Designing a minibinder against a bacterial MarR family regulator

The target was a bacterial transcriptional regulator of the MarR family, possibly a single domain of it, and the binder was a helical miniprotein of 77 residues.

Target sequence: MTDIKLQRVYTNPSGSYDDGWRIYVDRLWPRGESKAKFHYDYWAKDIAPSAELREWFHADPQNRWPDFARKYMSELQTNPAIEDLTTQIRRHQHVTLLYSSHDTEHNNATVLAEYLHKKIE

Starting binder: QEAEADEEIERIFQQARRRGISEDIIYEALPRVNARRFRRANGLPEYEDPAPQLEGEDAAFMAELMAQFERLFQQQQ

The target site consisted mostly of loops: S14 to S16, W29, and the stretch from S34 to W43. Strand residue W21 and helix residues Y17, K45 and Q88 completed it. All structures and binding changes here were predicted by computer, not measured.

1. The N34->R, F38->Y variant, altered in binder helix 2, was dropped, with weaker predicted binding than the start. Neither design could be placed reliably on the target, so contacts offered no explanation. The start remained the working design, the best so far and the basis for the next variant.

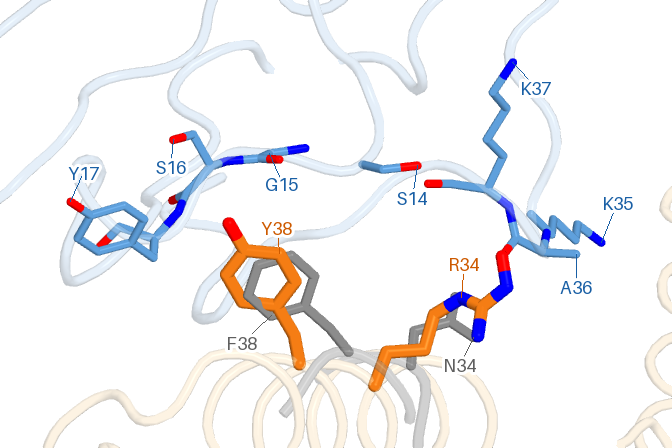
Binder F38->Y and N34->R near target S14 to Y17 and K35 to K37, with old side chains gray, new ones orange and target residues blue. These views use one predicted model apiece and draw its polar contacts as dashes; the text counts only contacts that most of the models share.

2. Compared with the working design, I9->Q, A35->V and F38->H were computed to be negative for binding. The substitutions made helix 1 more polar and reshaped helix 2, but the binder's placement was still too uncertain to suggest a cause.

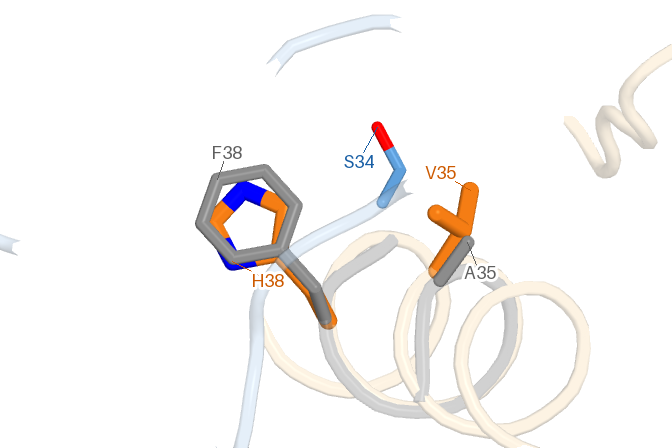
Binder F38->H and A35->V near target S34, with the old binder overlaid on the new pose.

3. The binder bearing F13->M and P31->M far outperformed the working design in predicted binding and replaced it. A defined interface appeared: M13 in helix 1 lay against target K35, and M31 in helix 2 against target Y40 and D41. Proline lacks the backbone NH that a helix uses for hydrogen bonding, so M31 may have steadied helix 2 while supplying a flexible nonpolar contact. Neither substitution was tested alone.

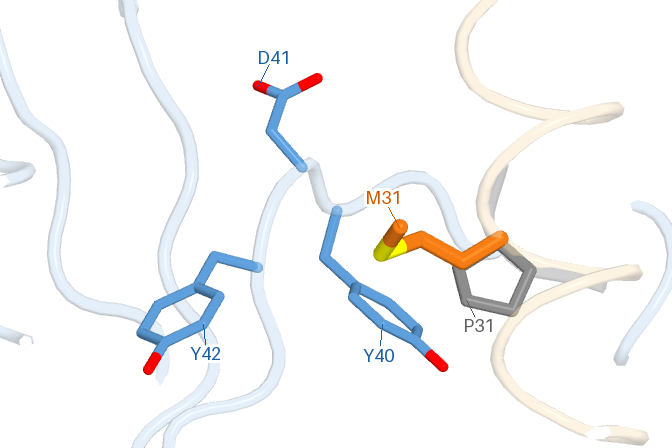
Binder P31->M beside target Y40, D41 and Y42.

4. The modelled grip of the D6->Y, Y27->A, F73->V variant loosened greatly, and its placement became uncertain. Binder D6 had hydrogen bonded to target S34 and the backbone of K35 and A36, a job well suited to a small carboxylate. Binder Y27 had rested on target W29, K35 and W43, and binder F73 on target A36. Both the altered hydrogen bonding group and the lost aromatic surface probably mattered.

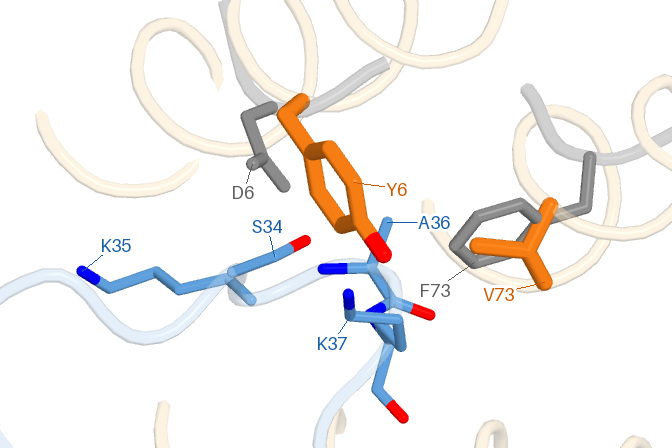
Binder D6->Y and F73->V, overlaid on the earlier pose, near target S34 to K37.

5. The E2->G, A35->E, R37->M variant was dropped, with far weaker predicted binding and no reliable pose. Binder E2 had formed a salt bridge with target K37, and binder R37 a hydrogen bond to the backbone of target A36. Glycine and methionine lack the side-chain groups for these bonds. Binder A35 had only grazed target H39, Y40 and D41, where a glutamate might meet crowding or charge repulsion.

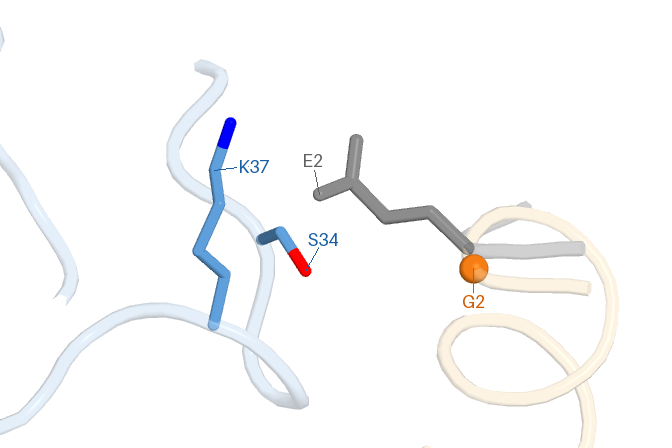
Binder E2->G, overlaid on the earlier pose, near target S34 and K37.

6. The computed outcome of E2->Q, D6->E and F38->M was strongly negative for binding. Binder E6 kept the aspartate's hydrogen bonds, while Q2 still touched target K37 but lost the salt bridge and the contact with target S34. Binder F38 had spread across target S14 to Y17 and H39, of which methionine reached only H39. This suggested that a broad, flat ring suited the patch around target G15.

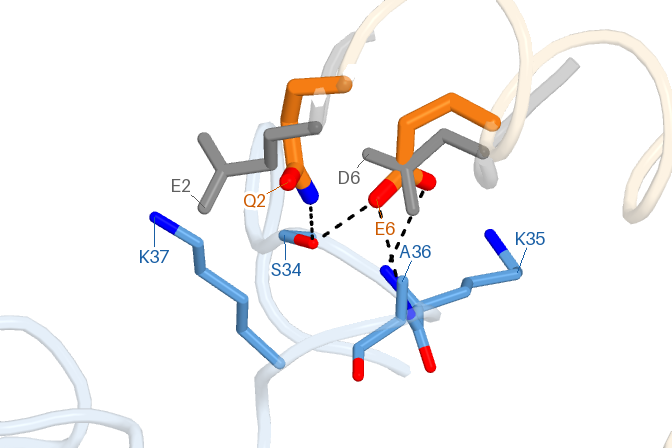
Binder D6->E and E2->Q beside target S34 to K37.

7. The binder bearing E46->P, D49->P and L54->V outperformed the working design in predicted binding, and these substitutions were carried forward with M13 and M31. None of the three loop positions held a steady target contact before or after. Elsewhere, binder M31 gained packing against target Y42, and binder Y47 settled against target D41 and hydrogen bonded to its backbone. The prolines may have stiffened the loop in a useful shape, although removing negative charge could also have helped.

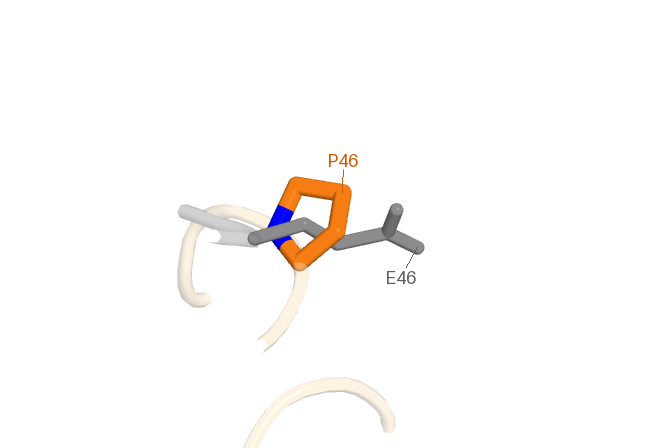
Binder E46->P, with no target residue near enough to be drawn.

8. With I9->N, E10->D and A35->L, the predicted grip loosened sharply, leaving no dependable pose. Binder I9 had packed against target K35 and A36, and binder E10 had paired with the charge of that lysine. Asparagine offers less nonpolar surface, aspartate has a shorter reach, and leucine may have been too bulky near target H39 to D41.

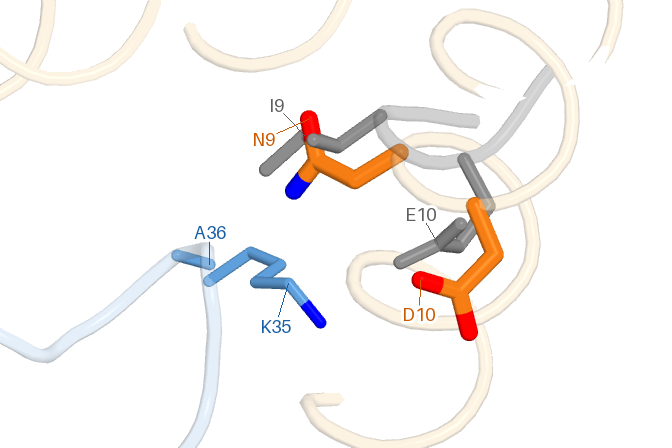
Binder I9->N and E10->D near target K35 and A36.

9. The E10->R, E48->I variant was dropped, as it was expected to bind far worse. Binder position 48 only brushed target W21 with either side chain. At position 10, the salt bridge to target K35 vanished and arginine found no lasting partner, making the charge reversal the likelier cause.

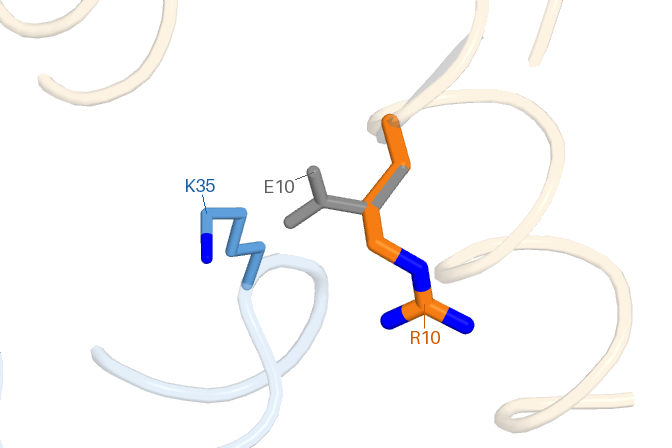
Binder E10->R near target K35.

10. Against the working design, M31->D with F38->N was computed to be strongly negative for binding, and the pose became uncertain. Binder M31 had covered target Y40 to Y42, and binder F38 target S14 to S16 and H39. Short polar side chains probably could not replace that packing, and the new aspartate may have repelled target D41.

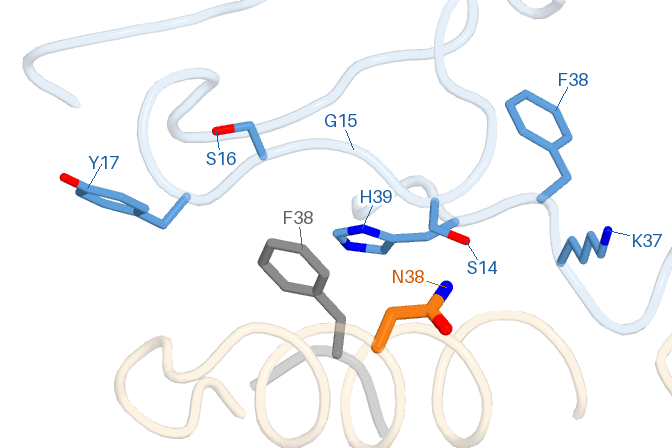
Binder F38->N, overlaid on the earlier pose, near target S14 to Y17 and K37 to H39.

11. The binder bearing L30->W and A51->H fell far short of the working design in predicted binding, although both positions gained contacts. Binder W30 kept leucine's packing on target K35 and added a hydrogen bond to its backbone. Binder H51 traded a glancing contact with target Q88 for packing on target Y42 and D84 and a hydrogen bond to D84. However, binder N34 lost its bond to the target K35 backbone, and binder F38 left target S14 and G15. The larger side chains may have displaced more valuable contacts than they made.

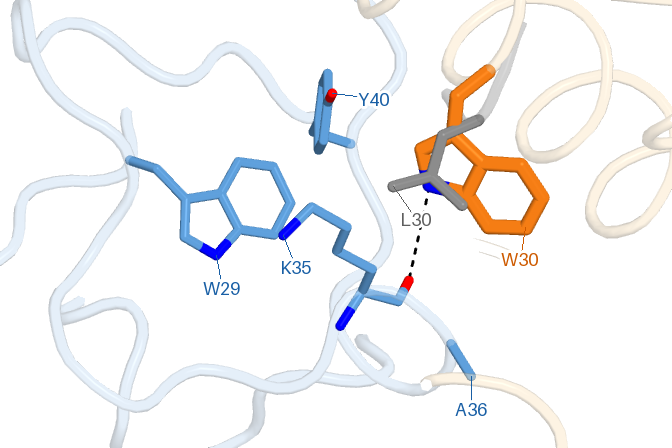
Binder L30->W among target W29, K35, A36 and Y40.

12. The modelled grip of the I21->S, M31->Y variant loosened greatly, with no reliable placement. Binder I21, in a loop, had no steady target contact but might have supported the fold. At position 31, a rigid tyrosine ring may have fitted target Y40 to Y42 less well than pliable methionine.

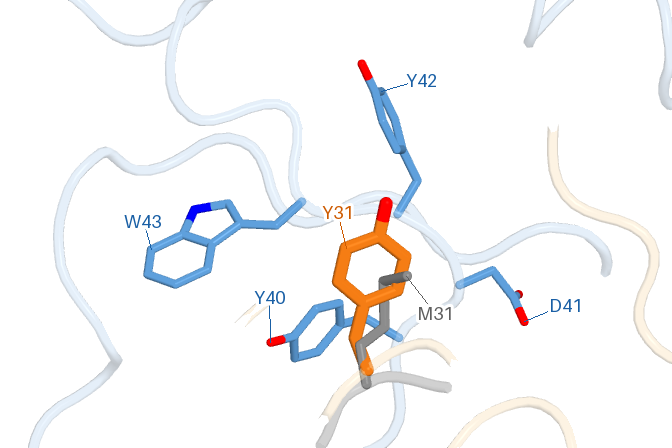
Binder M31->Y beside target Y40 to W43.

13. The E10->K, L30->K, A35->M variant was dropped, with far poorer predicted binding and an unresolved pose. Binder E10 and L30 had both engaged target K35, by charge and by packing respectively, so lysines there probably repelled it. Methionine also added bulk where alanine had just reached target H39 to D41.

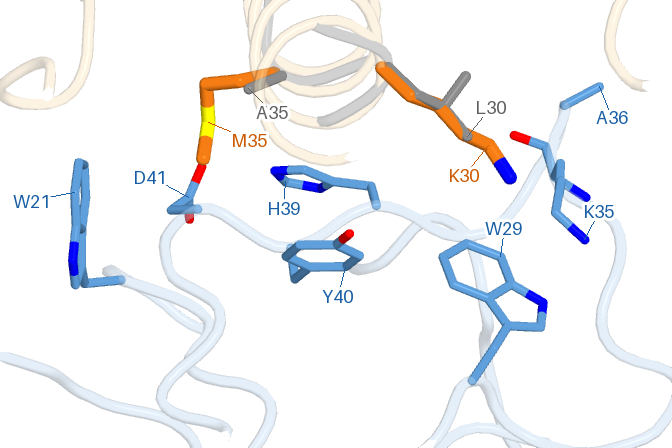
Binder A35->M and L30->K, overlaid on the earlier pose, near target W21, W29, K35 and H39 to D41.

14. The computed outcome of E2->A, A5->L and F38->Y was negative for binding. Binder A2 still touched target K37, and L5 packed more fully on target A36 than alanine had. Binder Y38 kept target H39 but lost S14 to S16, perhaps because its hydroxyl did not fit against that loop. Binder N34 also lost its bond to the backbone of target F38, while binder Y47 and F73 parted from target W21 and A36, respectively.

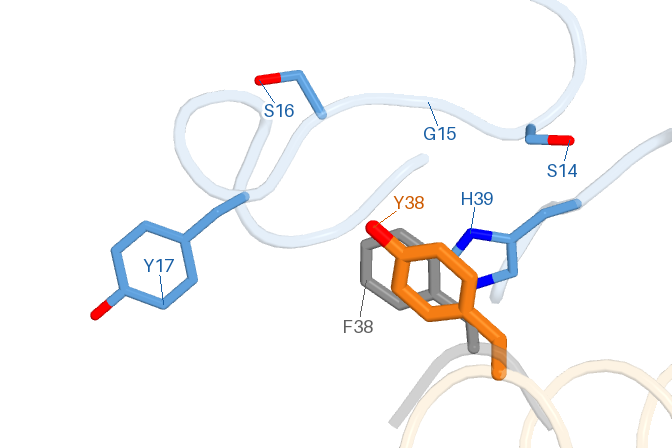
Binder F38->Y near target S14 to Y17 and H39.

15. The binder bearing L30->R and M31->S greatly underperformed the working design in predicted binding and could not be placed with confidence. Arginine put a positive charge where leucine had lain against target K35, and serine was probably too short to span target Y40 to Y42 as methionine had.

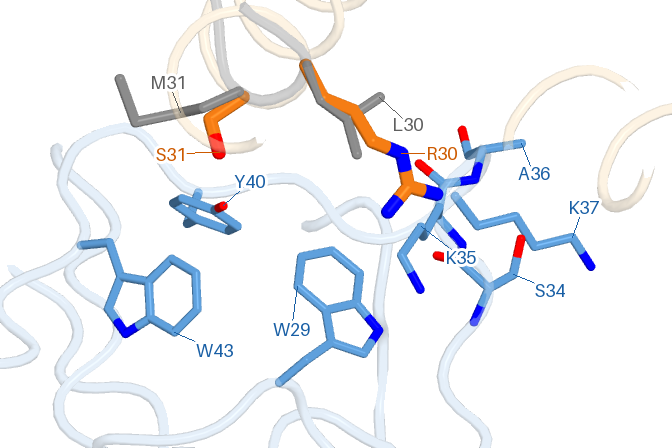
Binder M31->S and L30->R, overlaid on the earlier pose, near target W29, K35, Y40 and W43.

16. With D6->E, L30->I and A35->L, the predicted grip loosened sharply. Binder E6 again kept its hydrogen bonds, and L35, like alanine, only skimmed target H39 to D41. Binder I30 nearly lost touch with target K35, binder M31 left target D41 and Y42, and binder F38 left target G15. Even these conservative changes in length and branching apparently disturbed the seating of helix 2.

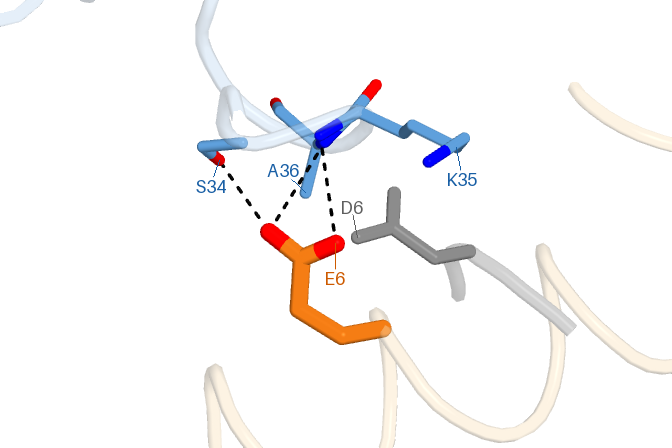
Binder D6->E beside target S34, K35 and A36.

17. The D6->K, M13->D variant was dropped, with far weaker expected binding and no trustworthy pose. A lysine side chain cannot accept hydrogen bonds as binder D6 probably had from target S34 to A36. Aspartate at position 13, although opposite in charge to target K35, removed the nonpolar surface that had rested against it.

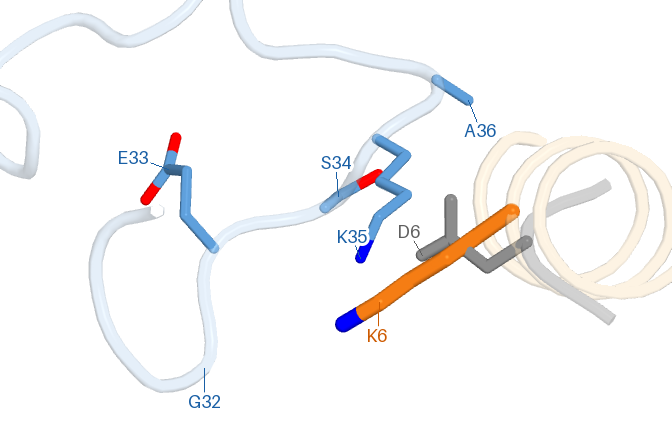
Binder D6->K, overlaid on the earlier pose, near target G32 to A36.

18. Compared with the working design, R37->A with F38->Y was computed to be strongly negative for binding. Alanine gave up the hydrogen bond to the target A36 backbone, and tyrosine again touched target H39 without S14 to S16. Binder N34 also lost its bond to the target K35 backbone, suggesting that these neighboring helix 2 contacts supported one another.

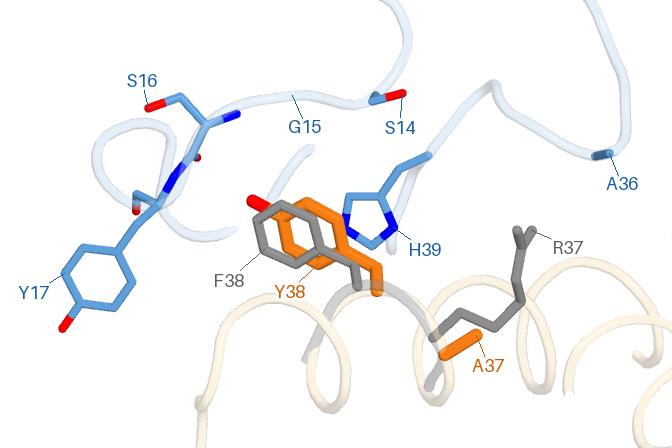
Binder F38->Y and R37->A near target S14 to Y17, A36 and H39.

The best design overall was variant 7, carrying F13->M, P31->M, E46->P, D49->P and L54->V. It had a confidently modelled interface and far better predicted binding than the start.

Final binder: QEAEADEEIERIMQQARRRGISEDIIYEALMRVNARRFRRANGLPPYEPPAPQVEGEDAAFMAELMAQFERLFQQQQ

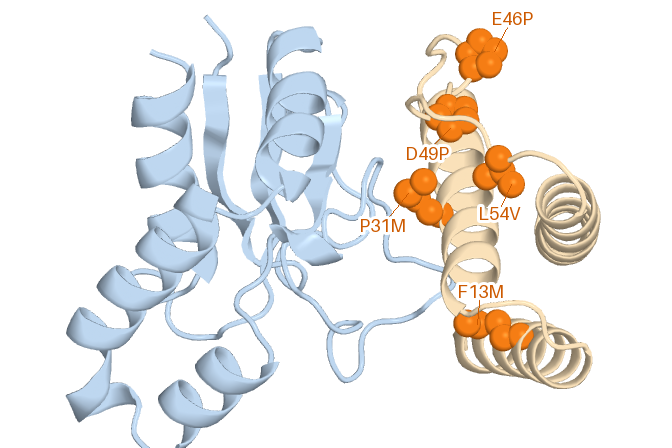
The final complex, with the target pale blue, the binder pale orange and side chains that differ from the start as orange spheres.

The predictions favored a binder that surrounded target K35, with acidic E10 meeting its charge and I9, M13, Y27 and L30 packing around it. They also favored hydrogen bonds from binder D6, N34 and R37 to the backbone of the same target loop. Flexible, nonpolar M31 suited target Y40 to Y42, and phenylalanine at binder position 38 suited target S14 to S16 and H39. Binder Y27 also met target W29 and W43, binder D24 paired with target K45, and a proline-rich loop presented Y47 to target W21 and D41.

Because substitutions always came in groups, preferences at single positions remained inferences. With that limit, the predictions favored avoiding positive charge at binder positions 6, 10 and 30, short polar residues at 9, 13 and 31, anything larger than alanine at 35, extra bulk at 30 or 31, and any of the replacements tried for binder F38, even tyrosine.